User: The target is an AAA family ATPase from Alphaproteobacteria.

Target sequence: MAPQPPDTRDTLVVNVFGGPGVGKSTFAATLFAALKRHHVCVELVTEVPKDRIWEGRPHAIHNKVTILGDQWGRIEIRLGKVDVVVCDGPVLLASVYASPDDPPCFHELVRWCHARPRRLDLRLERPPVAYDTYGRLESWEEAQAADQRVQALLAEVSGDAVWTVTDRDGDLPRIVEAVLARLPAPA

Starting minibinder: MTAEEQARELAEGFVIGVLGFDEGEHLSDYVSEEEFRELARTAKSAEEFFLRALDLALEARRRR

In silico complex, binder last:
């Protein structure tokens, strides 16, 4: 077996899942900062802007696949180059928000992208407080329905490998410890 | 639309997204129709098809 190229790292992708308004970006940024404080070679990959999905032809399959490619490409370019990618727009979410008319091969591609890197999948549980609807089009009921779709998809794809984050302050240091344990020992 | 036509359209859109083509660029500038047709004929799964299409496009981009 040929040796790996020099400077190839075994990148871990930490995906932050959750429905709309659950706080994915805040938690991902907090985790990113915490890992930086532990001197982890880590990058934060944020969700691709979707502003054009709802203008013009937002349901055209070509546009959806191009956005998927953009999102995955931001992760892919970093694989092998850093120790950790923290992502607040996991590619698997494309299947949660897909149209019923989207072909099965779109979902196959989404799952392919998701499965490529080794990963730690986190699902943020929505706190019992009221859903924050400021600046969003979705209602509280729609947010909870999206949460259920995210949970169902993760159960199907990842099963027992999903970390459900129920106490963000308490879970954060445990998640950091789990990430560090998955990295090679420091030189 | 046939399953083959759908898979091709998805592969093209996906690769465009990964590569970030400028306005006016097309995947056909880098990967020929015959190359895509050969991939569709020989790939054993949708996953293999997309992986090989991506490899072709990345190789072609290095020549830009």
């Amino acid at each position: 077996m040929a040796p790996q190229p020099p400077d190839t790292r075994d990148t871990l992708v930490v995906n932050v899942f959750g429905g709309p308004g659950v706080g994915k970006s805040t938690f991902a940024a907090t985790l990113f900062a915490a890992l930086k404080r532990h001197h982890v070679c880590v990058e934060l990959v944020t969700e691709v802007p979707k502003d054009r999905i709802w203008e013009g032809r937002p349901h055209a399959i070509h546009n959806k696949v191009t956005i998927l490619g953009d999102q995955w490409g931001r992760i892919e370019i970093r694989l092998g180059k850093v120790d950790v990618v923290v992502c607040d727009g996991p590619v698997l979410l494309a299947s949660v928000y897909a149209s019923p008319d989207d072909p099965p091969c779109f979902h196959e591609l989404v799952r392919w992208c998701h499965a490529r890197p080794r990963r730690l999948d986190l699902r943020l549980e929505r706190p019992p407080v009221a859903y924050d609807t400021y600046g969003r089009l979705e209602s509280w009921e729609e947010a909870q329905a999206a949460d259920q779709r995210v949970q169902a998809l993760l159960a199907e794809v990842s099963g027992d490998a999903v970390w459900t984050v129920t106490d963000r302050d308490g879970d954060l240091p445990r998640i950091v410890e789990a990430v560090l344990a998955r990295l090679p020992a420091p030189a | 639309m046939t399953a083959e036509e759908q898979a091709r359209e998805l592969a093209e859109g996906f690769v465009i997204g990964v590569l970030g083509f400028d306005e006016g660029e097309h995947l056909s500038d880098y990967v020929s129709e015959e190359e895509f047709r050969e991939l569709a004929r020989t790939a054993k799964s949708a996953e293999e098809f997309f992986l090989r299409a991506l490899d072709l496009a990345l190789e072609a981009r290095r020549r830009r």

All structures and binding effects here are inferred by computation rather than measured. What happens in the first round, with the binder replacements F14D and L51Y?

Expert: The variant underperforms the start in silico by a wide margin. Originally, binder Phe14 nestles among target Leu68, Gly69, Trp72, Leu109 and Cys113, while binder Leu51 meets target Trp112. The variant cannot be placed reliably, so its contacts are unknown. Burying a charged aspartate in that oily patch is probably costly, though the tyrosine may contribute.

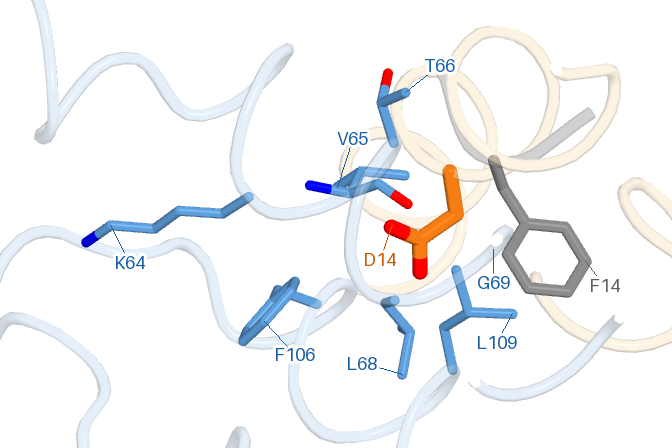
F14D, laid onto the earlier pose, has its old side chain in gray and its new one in orange, with target residues including Leu68, Gly69 and Leu109 in blue. Each close-up shows one of several predicted models, with close polar atoms joined by dashes; the text follows the consensus of the predictions, so the two can differ.

User: What about L51F with L58R?

Expert: The predicted effect is strongly positive, and this becomes the parent sequence. On binder helix 3, Phe51 keeps leucine's contact with target Trp112 and also reaches Cys113 and Arg116. Binder Arg58 forms a salt bridge with target Glu76, where leucine had no steady partner. The broader ring and the charge pairing could each help, despite a lost hydrogen bond from binder Glu47 to target Trp112.

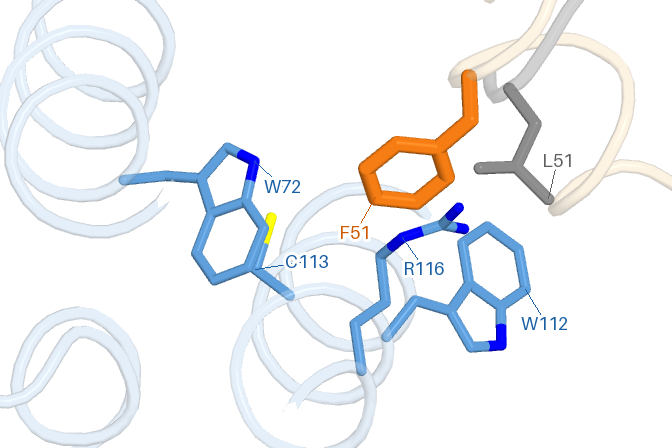
L51F appears with target Trp72, Trp112, Cys113 and Arg116.

User: How do L10Y and F51Y fare?

Expert: They greatly underperform the parent sequence in silico. On binder helix 1, Leu10 touches target Ile61, Val65 and Cys105; tyrosine trades Ile61 for Pro103, Phe106 and a hydrogen bond to Asp102. Binder Tyr51 loses target Cys113, and binder Glu47 loses its salt bridge to target Arg116. The losses along helix 3 may outweigh the gains.

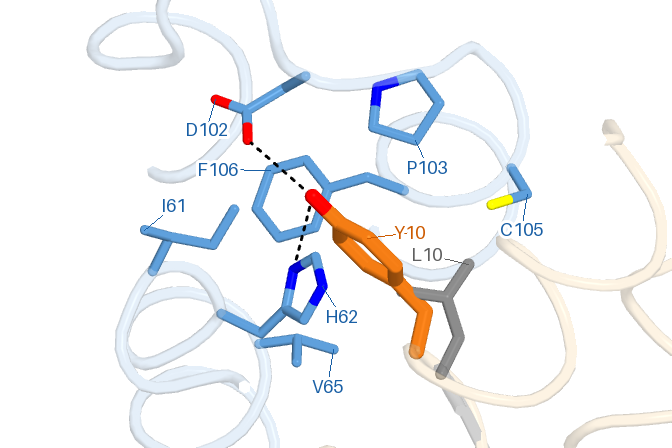
L10Y is shown with target Ile61, Val65, Asp102, Pro103, Cys105 and Phe106.

User: And G13F with V15L?

Expert: This round has a large negative predicted effect. Binder Phe13 keeps glycine's backbone hydrogen bond to target Thr66 and adds contact with His62 and Val65. Binder position 15 has no steady partner before or after, while binder Phe51 loses target Cys113. These contacts do not readily explain so large a drop.

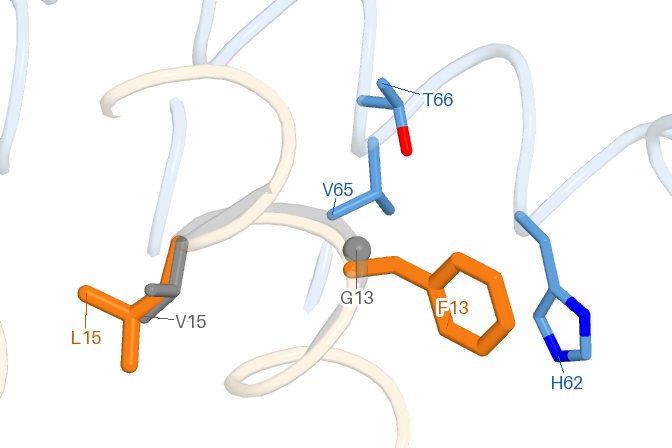
G13F and V15L appear with target His62, Val65 and Thr66.

User: What do E9Q and L10H do?

Expert: They perform about level with the parent sequence in silico and are not kept. Binder position 9 goes from grazing target His59 and His62 to grazing Ile61. Binder His10 exchanges target Ile61 for Pro103 and Phe106, suggesting room for a small ring.

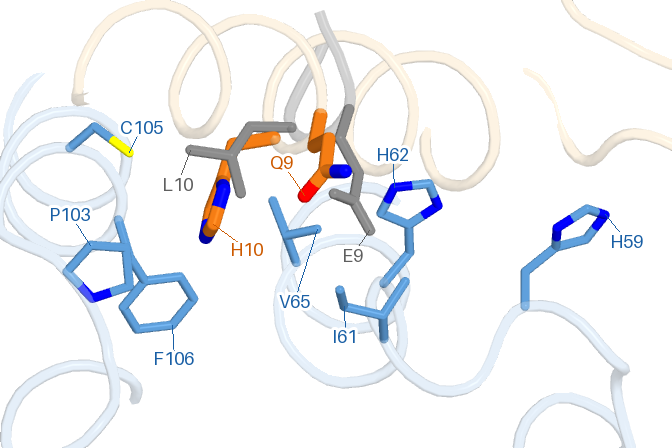
L10H and E9Q are shown with target His59, Ile61, His62, Pro103 and Phe106.

User: What about A46I with F51Y?

Expert: The predicted effect is sharply negative. Binder position 46 shifts from target Trp112 to Cys105, and binder Tyr51 retains target Trp112 but loses Cys113 and Arg116. Its added hydroxyl may fit poorly there, although neither replacement is isolated.

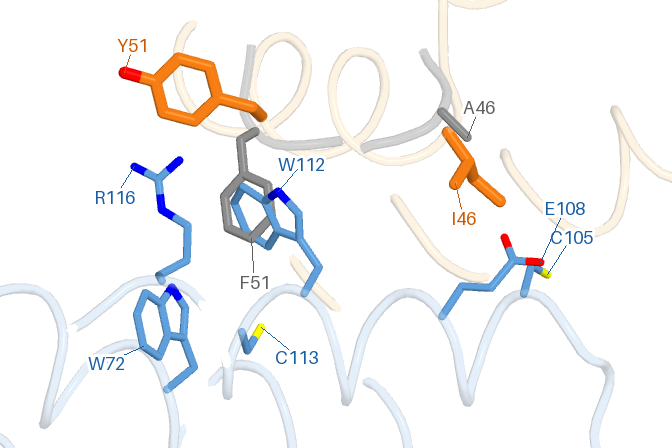
F51Y and A46I appear with target Cys105, Trp112, Cys113 and Arg116.

User: And G13F alone?

Expert: The predicted effect is roughly neutral, so glycine stays. Binder Phe13 rests against target His62 and Val65, without glycine's hydrogen bond to Thr66. Since the ring is tolerated, the earlier drop probably reflects V15L or the combination.

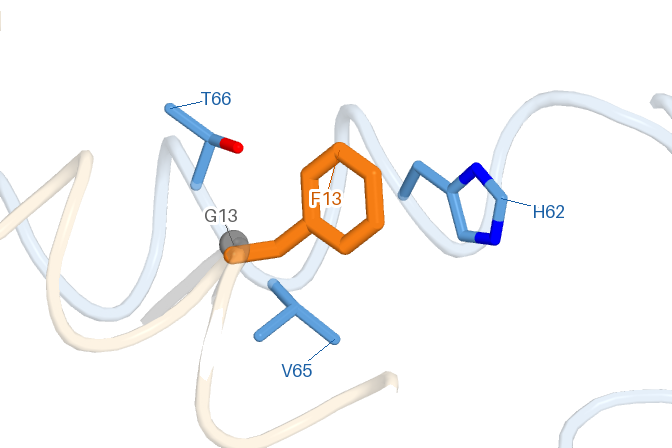
G13F is shown with target His62, Val65 and Thr66.

User: How does Q6W with F51Y compare?

Expert: It underperforms heavily in silico. Binder Gln6 only brushes target Pro103, whereas tryptophan lies against His59, Ile61 and Pro103. Binder Tyr51 again loses target Cys113, and the salt bridge from binder Glu47 to target Arg116 disappears. That recurring pattern casts suspicion on the tyrosine.

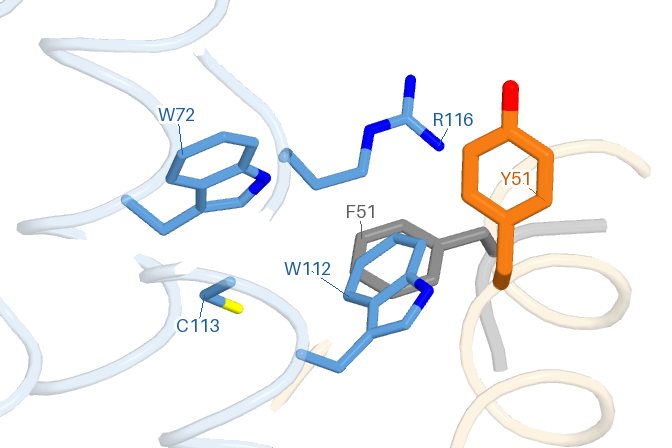
F51Y appears with target Trp72, Trp112, Cys113 and Arg116.

User: What happens with G17Y and F50I?

Expert: A strongly negative effect is predicted. In the parent sequence, binder Gly17 shares a backbone hydrogen bond with target Asp70, and binder Phe50 touches target Leu109 and Trp112. No dependable bound arrangement emerges for the variant. Tyrosine might obstruct the close approach that glycine allows, but isoleucine could also matter.

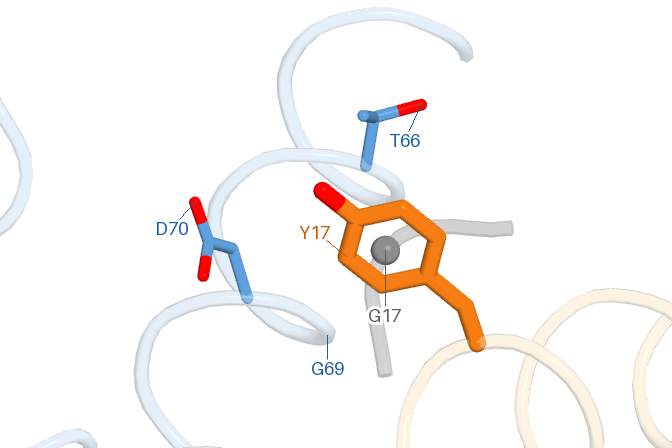
G17Y is shown with target Thr66, Gly69 and Asp70.

User: And F50V?

Expert: It outperforms the parent sequence in silico and is carried forward. Binder Val50 keeps target Leu109 but gives up Trp112, while binder Phe14 regains target Leu68. The smaller side chain may let the helices settle differently, even though binder Gly17 loses its hydrogen bond.

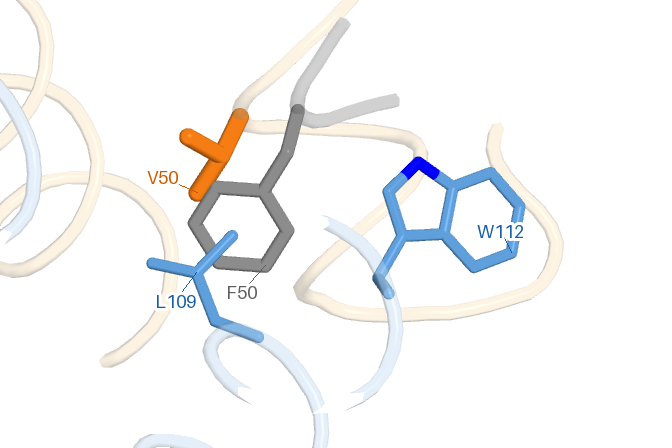
F50V appears with target Leu109 and Trp112.

User: What about V18L with E47Q?

Expert: The predicted effect is negative. Binder Leu18 extends valine's contact with target Gly69 to Gly73. Binder Gln47 stays against target Leu109 and Trp112 while removing a like charge near Glu108. Both changes look reasonable, so the contacts leave the decline unexplained.

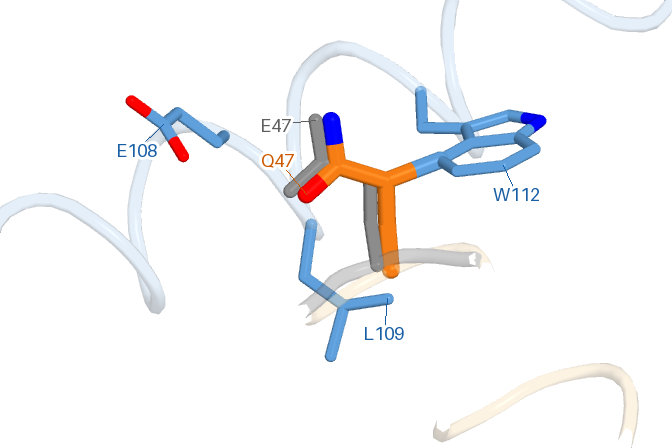
E47Q is shown with target Glu108, Leu109 and Trp112.

User: How does F21T fare?

Expert: It underperforms in silico. Neither residue at this binder loop position steadily touches the target. Elsewhere, binder Leu10 loses target Val65 and binder Val18 gains target Gly73, so the ring may help position helix 1 indirectly.

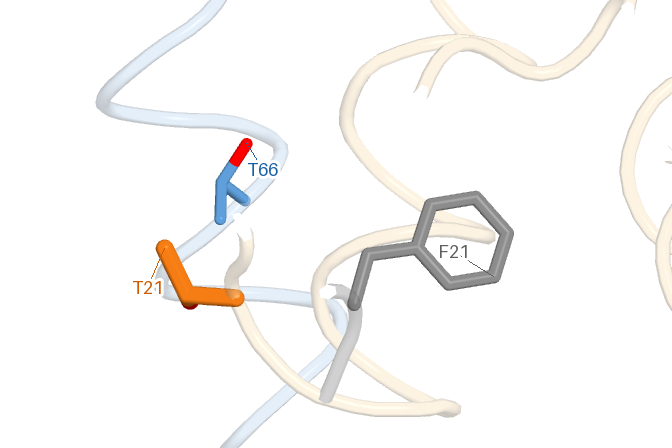
F21T appears with target Thr66.

User: And L10Y with L54F?

Expert: Together they have a large negative predicted effect. Binder Tyr10 adds target Pro103 and Phe106 to leucine's contacts, while binder Gln6 loses target Cys105. Binder Phe54 presses against target Glu76, which leucine only skims. Extra bulk, or an oily ring beside a charge, could be responsible.

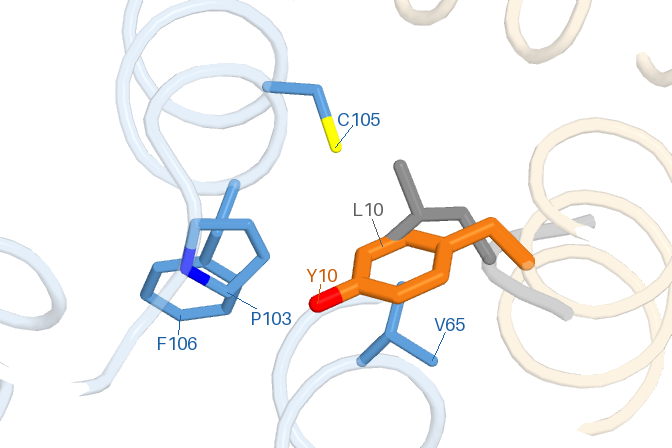
L10Y is shown with target Val65, Pro103, Cys105 and Phe106.

User: What do I16R and E47S do?

Expert: The pair outperforms in silico and joins the parent sequence. Binder position 16 moves from target Trp54 to Thr66. Binder Ser47 removes the like charge near target Glu108 and hydrogen bonds to the backbone of Leu109, while binder Glu48 gains target Trp112. The glutamine variant also removes that charge yet underperforms, so serine's bond may matter, but neither replacement appears alone.

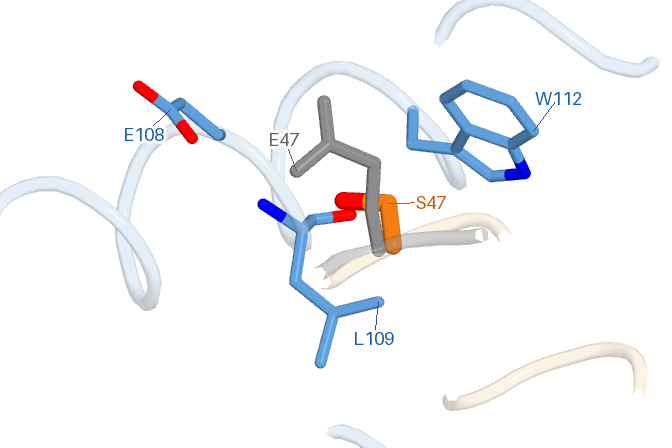
E47S appears with target Glu108, Leu109 and Trp112.

User: What about F14I?

Expert: It underperforms severely in silico. Binder Ile14 keeps target Leu68 and Leu109 but loses Gly69, Trp72 and Cys113. The hydrogen bonds from binder Gly13 and Ser47 also vanish. Hydrophobicity alone seems insufficient without the ring's reach and flat shape.

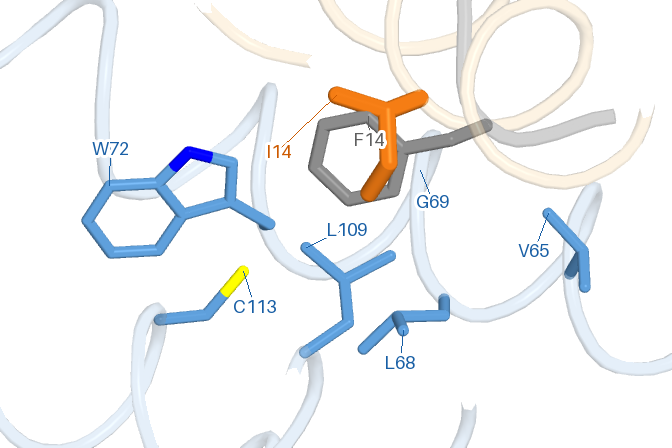
F14I is shown with target Leu68, Gly69, Trp72, Leu109 and Cys113.

User: And S45L with F51E?

Expert: The predicted effect is strongly negative. Binder loop position 45 stays peripheral, brushing target Glu108 instead of Trp112. Binder Phe51 spans target Trp72, Leu109, Trp112, Cys113 and Arg116, but glutamate retains only Trp112, and binder Ser47 loses its hydrogen bond. A carboxylate probably suits this largely nonpolar surface poorly.

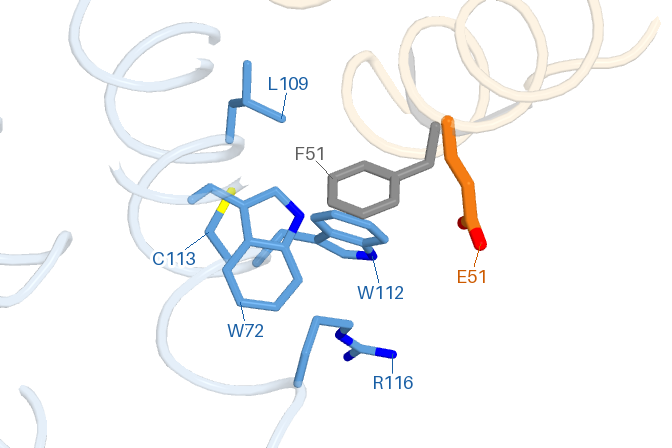
F51E appears with target Trp72, Leu109, Trp112, Cys113 and Arg116.

User: Which design is best overall, and what does this target want?

Expert: The design carrying I16R, E47S, F50V, L51F and L58R far outperforms the start in silico, with a confidently predicted interface.

Its sequence: MTAEEQARELAEGFVRGVLGFDEGEHLSDYVSEEEFRELARTAKSASEFVFRALDLAREARRRR

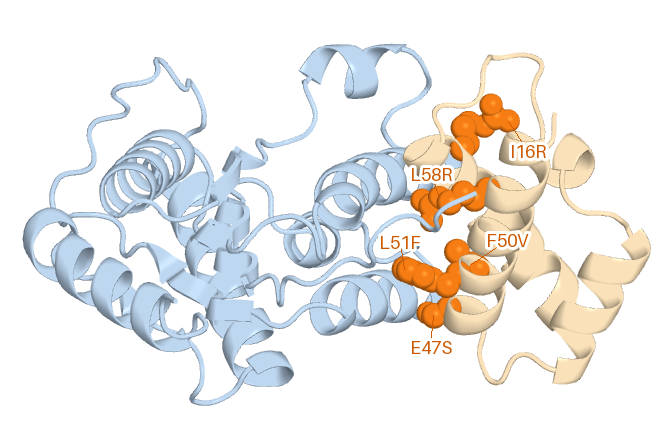
The whole complex shows the target in pale blue and the binder in pale orange, with side chains differing from the start as orange spheres.

The predictions favor phenylalanines at binder positions 14 and 51, covering the hydrophobic patch around target Trp72, Leu109 and Cys113, supported by the binder's aliphatic Leu10, Val18 and Val50. Around that core, they favor binder Arg58 pairing with target Glu76, a small hydrogen-bonding serine at binder position 47, and binder Arg16 and the Gly13 backbone meeting target Thr66. The arginines and serine, however, are supported only by paired replacements.

The predictions disfavor isoleucine at binder position 14 and threonine at 21. With less certainty about individual blame, they also disfavor acids at binder positions 14 and 51, tyrosine at 10, 17 or 51, and leucine at 15. Extra peripheral contacts appear to count for less than keeping the aromatic core well seated.